Client: The target is a VRR-NUC domain-containing protein: MAEIPHVQNPVIAYAKSTGWFVRRVQWIGRVGAPDAVFSKKGAPTIWIEFKDEDSDTTLMQDREHARMLRAGMLVFVVSNAALGKVLLDRYDPDAI

The starting binder is: MYSFNLKDEDSEDAYSEASKFFKKIEKEIVKEFKKLGIEVNANVAQPPYYDGKNGGLTFLGFLLDKKTNKAIAELILVVSKKGSKLNIKLL

Here is the predicted structure of the unmutated complex.
Amino acid sequence: MAEIPHVQNPVIAYAKSTGWFVRRVQWIGRVGAPDAVFSKKGAPTIWIEFKDEDSDTTLMQDREHARMLRAGMLVFVVSNAALGKVLLDRYDPDAI
Amino acid sequence: MYSFNLKDEDSEDAYSEASKFFKKIEKEIVKEFKKLGIEVNANVAQPPYYDGKNGGLTFLGFLLDKKTNKAIAELILVVSKKGSKLNIKLL
Repeated sequence: MAEIPHVQNPVIAYAKSTGWFVRRVQWIGRVGAPDAVFSKKGAPTIWIEFKDEDSDTTLMQDREHARMLRAGMLVFVVSNAALGKVLLDRYDPDAI
Repeated sequence: MYSFNLKDEDSEDAYSEASKFFKKIEKEIVKEFKKLGIEVNANVAQPPYYDGKNGGLTFLGFLLDKKTNKAIAELILVVSKKGSKLNIKLL
């Protein structure tokens, strides 16, 4: 799982350092949950699936993300740590 | 200009269809920037969501300069049964 040290860990560390509440996520009895959820006062709650650049989301992940999106959740797929930071800053009311 | 139409905007498969299409566009955009002498990483930060204002599934992506990892462009793709629109905003 190359994405954990190269994408997920740096993005989560950045999120925590900039004031985001972060939890890793796993559904009980279902597949396709995004890897983590990010929340901050004044920002929308954001769900992120991390992958390396050589991997795609599975069909089960795609379907679960679509259901979550139709329910009004924001779900992102991030394969680059720098992209994850840009994304968090885009929704962060404290960023310039 | 690329053309793509969803068959069913409310289906669970709409996300997968639109994601595959955006991946194709992503590769073509990388080629276009390379012609300009700019090497980029393209990555879809996807919220494919139905947005009543845009009339379709909406994707957000970024182009990052390979040397600096700074975001140099924001991509917004809207996909519906009637077609697709791609907007590129330089940052």

Consultant: Every structure and shift in binding discussed here is computed, not measured.

Client: How does the first candidate fare, with binder changes Y15F and Q46S?

Consultant: It scores below the start. Y15, in helix 1, originally rests against target D62 and A66, while Q46 in strand 1 grazes target V75, F76 and V77. The candidate has no reliable placement, so contacts cannot tell us which change matters.

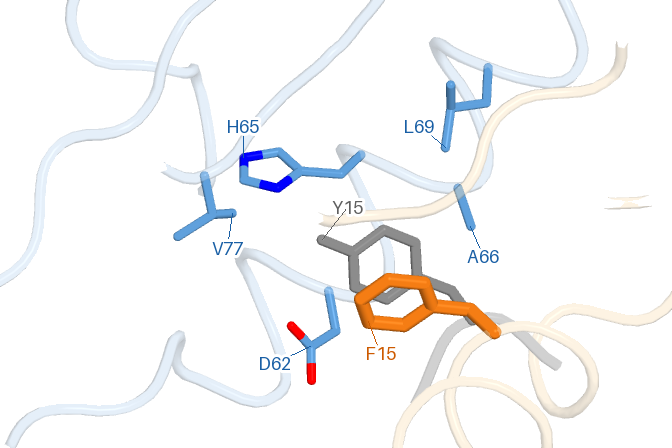
Binder Y15F with target D62, H65, A66, L69 and V77; the old side chain is gray, the new one orange and target residues blue. Only one of the repeated predictions is pictured each time, with dashes for its possible hydrogen bonds; a bond that most other predictions lack is treated as absent in the text.

Client: What about Y49I with E74R?

Consultant: Together they are predicted to diminish binding. Y49 in strand 1 starts against target L69, and E74 in strand 3 forms a salt bridge with target R90. Arginine might repel R90, but the new pose is uncertain and neither change is isolated.

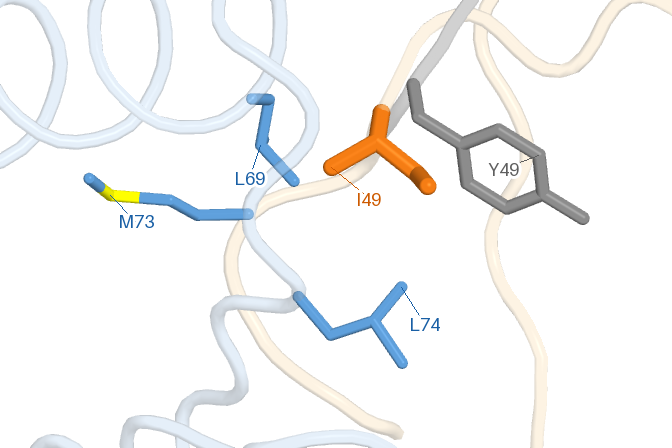
Y49I, overlaid on the earlier pose, with target L69, M73 and L74.

Client: And F62E alone?

Consultant: It is predicted to be deleterious. F62 in strand 2 lies against target L83 and V86. No dependable pose emerges with glutamate, but a charge plausibly suits that hydrophobic patch poorly.

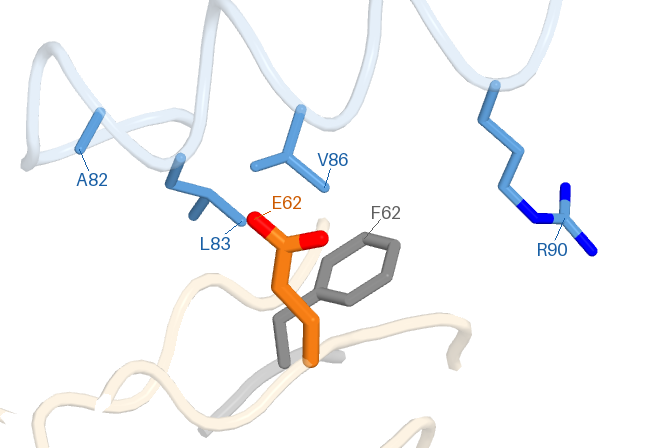
F62E, overlaid on the earlier pose, with target A82, L83, V86 and R90.

Client: How do A45Y and L64K do?

Consultant: They are inferior by the score, so the start remains the running best. A45 in strand 1 sits against target F76 and L83, and L64 in strand 2 against target A82 and L83. Bulk or charge could disrupt these nonpolar contacts, though the candidate's placement is unresolved.

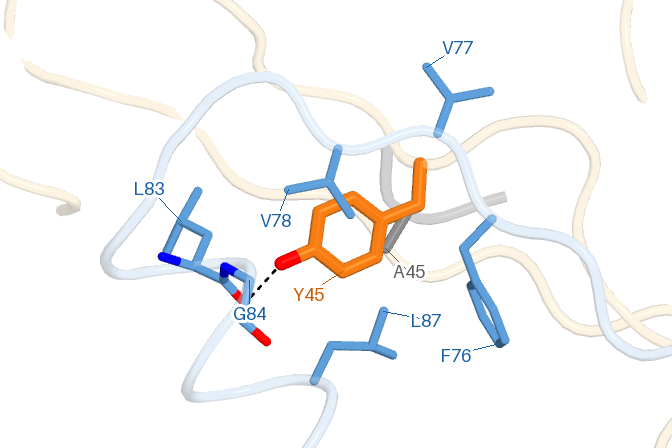
A45Y with target F76, V77, V78, L83, G84 and L87.

Client: What does P48A do?

Consultant: It is predicted to boost binding and becomes the running best. In strand 1, proline brushes target L69 and V75; alanine brushes only L69, and binder Y49 loses its packing there. The contacts don't explain the gain, but alanine restores a backbone NH, which may favor strand pairing.

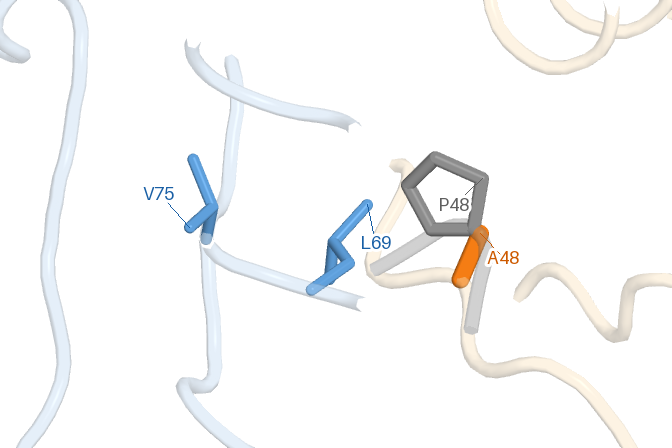
P48A with target L69 and V75.

Client: Building on that, Q46F and L57Y?

Consultant: The pair scores above the running best and is kept. In strand 2, L57 has no consistent contact, whereas Y57 reaches target L69. F46 skims target V75, F76 and V77, where glutamine skims only V75. Added nonpolar contact may outweigh the lost salt bridge between binder E12 and target R67.

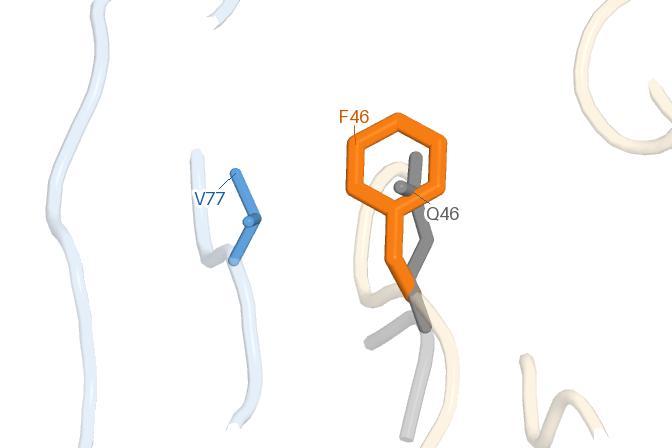
Q46F with target V77.

Client: What happens with A45E and F62L?

Consultant: The combination is predicted to be deleterious and is dropped. A45's backbone hydrogen bond with target V77 gives way to glancing contacts with target V75, F76 and V77. L62 still meets target L83, V86 and R90, but binder L60 loses R90. A new hydrogen bond from binder N43 to target S79 apparently cannot compensate.

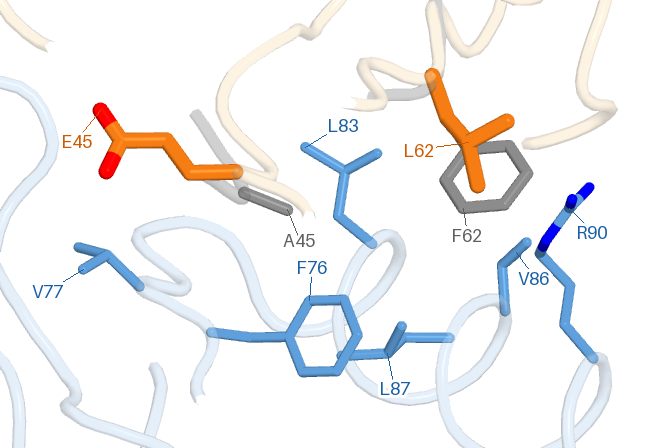
F62L and A45E with target F76, V77, L83, V86, L87 and R90.

Client: And S16V with F62V?

Consultant: This candidate scores below the running best. In helix 1, S16's hydrogen bond to target D62 is traded for valine packing against target L59. V62 keeps target L83 but loses V86 and R90, and binder E12 switches its salt bridge from target R63 to R67. Either change could be responsible.

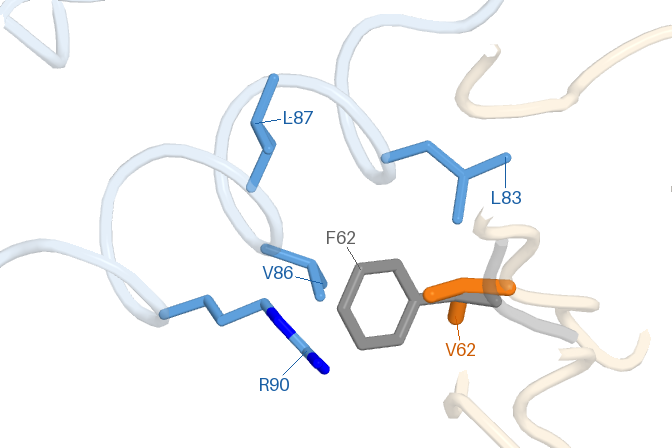
F62V with target L83, V86, L87 and R90.

Client: How about D13G and Y15N?

Consultant: They are predicted to diminish binding. Helix 1 loses D13's salt bridge with target R63, Y15's packing against target D62, A66 and L69, and S16's hydrogen bond to target D62. Neither replacement holds a consistent contact, suggesting that the helix loses its footing.

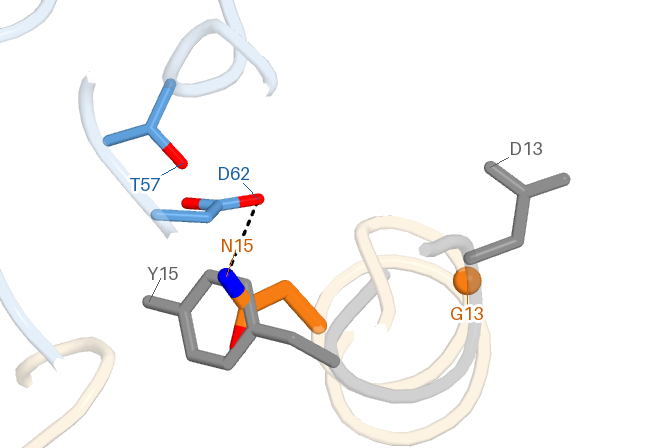
Y15N and D13G, with the old binder overlaid on the new pose, and target T57 and D62.

Client: What comes of V44S and A48G?

Consultant: They are predicted to be roughly neutral, so the running best stands. Loop residue V44 nestles against target V78 and L83, while serine makes only faint contact. G48 lacks A48's backbone hydrogen bond with target V75. The contacts don't explain why these losses cost so little.

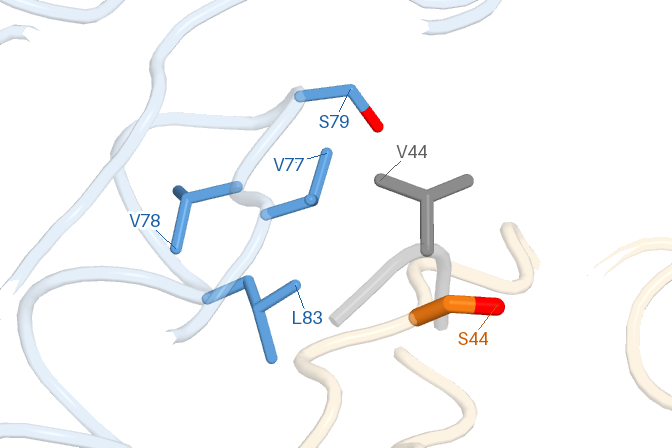
V44S with target V77, V78, S79 and L83.

Client: And E12D plus P47A?

Consultant: That candidate is superior by the score, and both changes carry forward. Loop residue 12 stays against target R63 but exchanges its salt bridge there for bridges to target R67 and R70. In strand 1, position 47's light contacts with target L69, V75 and F76 narrow to V75. Better charge pairing or a proline-free strand could each contribute.

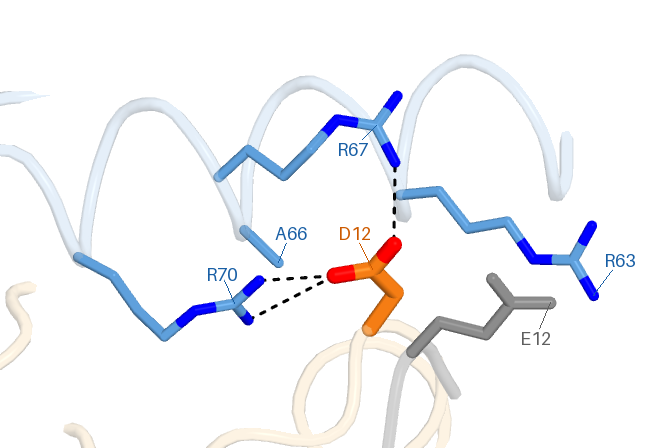
E12D with target R63, A66, R67 and R70.

Client: What about F62L by itself?

Consultant: It scores below the running best. Phenylalanine presses against target L83, V86 and R90, whereas leucine only grazes L83 and V86. Hydrophobicity alone seems insufficient here; the broad ring probably covers this target helix better.

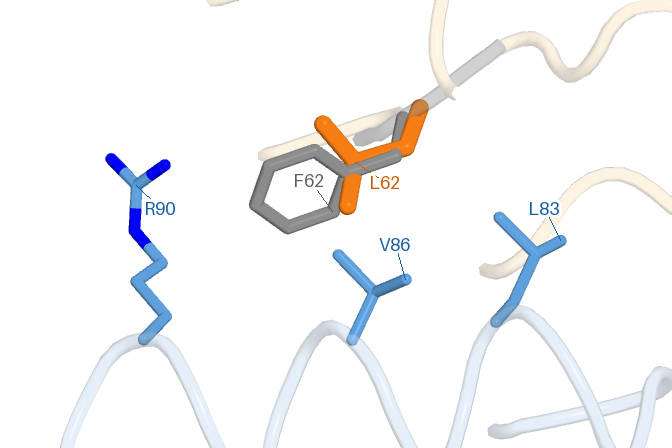
F62L with target L83, V86 and R90.

Client: How does A45G fare?

Consultant: It is predicted to be beneficial and is adopted. Glycine gives up the backbone hydrogen bond with target V77 and merely brushes target V77, S79 and L83. However, binder V44 gains a backbone hydrogen bond with target S79, binder Y50 meets target L69, and binder F62 trades target R90 for L87. Removing the methyl may let the strand settle more favorably.

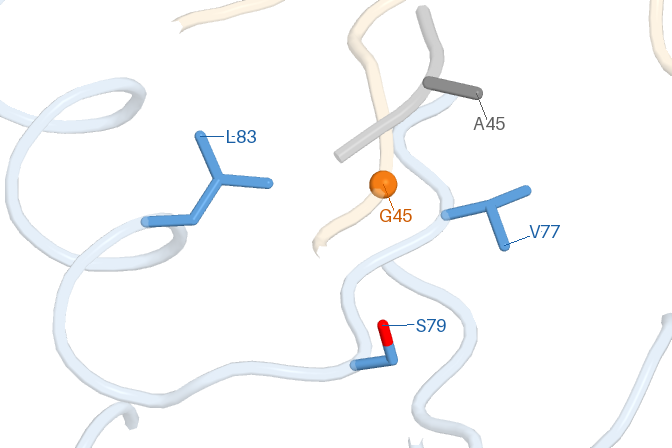
A45G with target V77, S79 and L83.

Client: And Y15F with A48L?

Consultant: The pair is inferior by the score. F15 retains target D62, A66 and L69 but loses H65. L48 meets target F76, giving up alanine's contact with target L69 and its backbone bond with target V75. Binder N43 and V44 also lose hydrogen bonds to target S79, suggesting a displaced strand, though neither change is isolated.

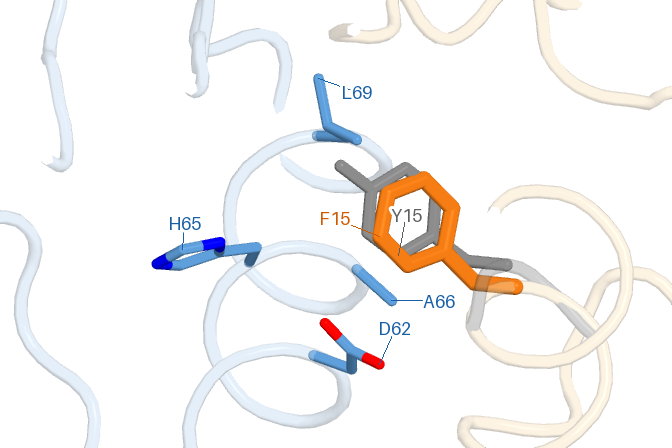
Y15F with target D62, H65, A66 and L69.

Client: What does G45D do?

Consultant: It scores far below the running best. Where glycine makes little contact, aspartate lodges against target V78, S79 and L83 and hydrogen bonds to S79. Yet binder V44 loses its backbone bond with target S79 and its contact with target N80, and binder Y15 loses target H65. Crowding the strand and partly burying a charge probably cost more than the new bonds repay.

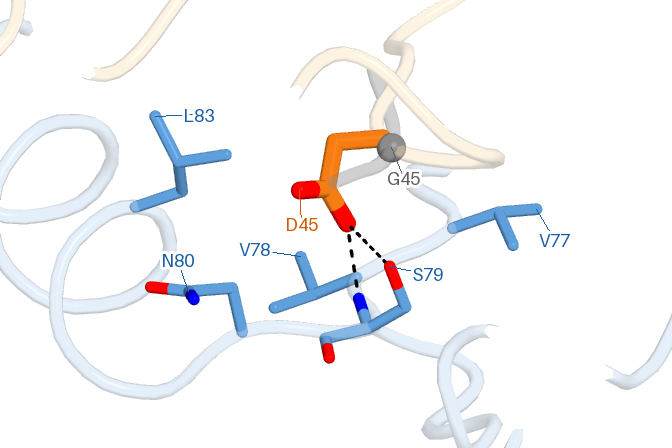
G45D with target V77, V78, S79, N80 and L83.

Client: How about G61T?

Consultant: It is predicted to boost binding and is kept. G61 in strand 2 has no lasting contact, while threonine lightly touches target L83. Binder F62 regains target R90 as binder L60 loses it. These small shifts explain little; threonine's preference for strands may steady the sheet.

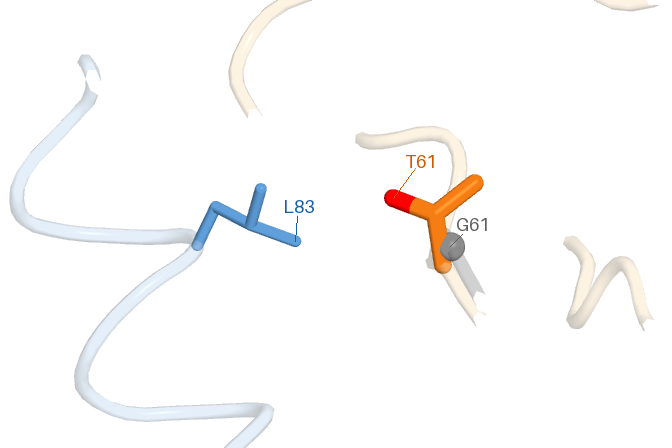
G61T with target L83.

Client: Which design is best overall?

Consultant: The one carrying E12D, A45G, Q46F, P47A, P48A, L57Y and G61T. It scores far above the start, with a confidently predicted interface: MYSFNLKDEDSDDAYSEASKFFKKIEKEIVKEFKKLGIEVNANVGFAAYYDGKNGGYTFLTFLLDKKTNKAIAELILVVSKKGSKLNIKLL

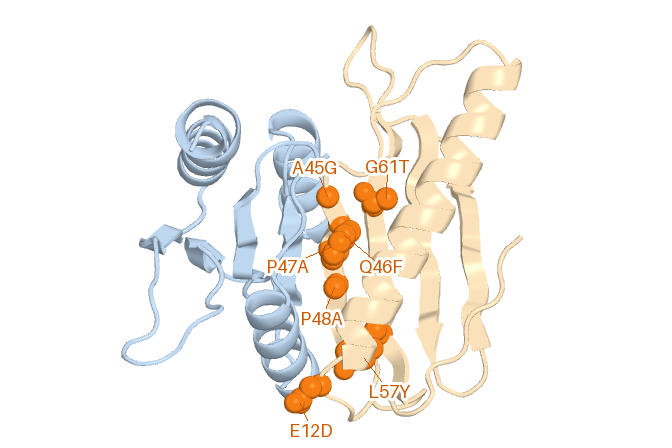
The final complex, with the target pale blue, the binder pale orange and side chains that differ from the start as orange spheres.

Client: So what does this target want from a binder?

Consultant: The predictions favor backbone pairing, with binder V44, F46 and A48 bonding to target S79, V77 and V75, respectively. Along that stretch they prefer glycine at 45 and alanine over proline at 48, and perhaps at 47.

They also favor aromatic cover: binder F62 over target L83, V86, L87 and R90, and binder Y15, Y50 and Y57 around target L69. Nonpolar binder L64 covers target A82 and L83. Polar contacts complete the interface, with binder D12 and D13 at target R63, binder S16 at target D62, binder K23 at target D56 and binder E74 at target R90.

The predictions argue most directly against aspartate at binder position 45 and smaller or charged residues at 62. Bulk at 45 or 48, positive charge at 64 or 74, and replacing Y15 also look unfavorable, though that evidence comes only from paired changes.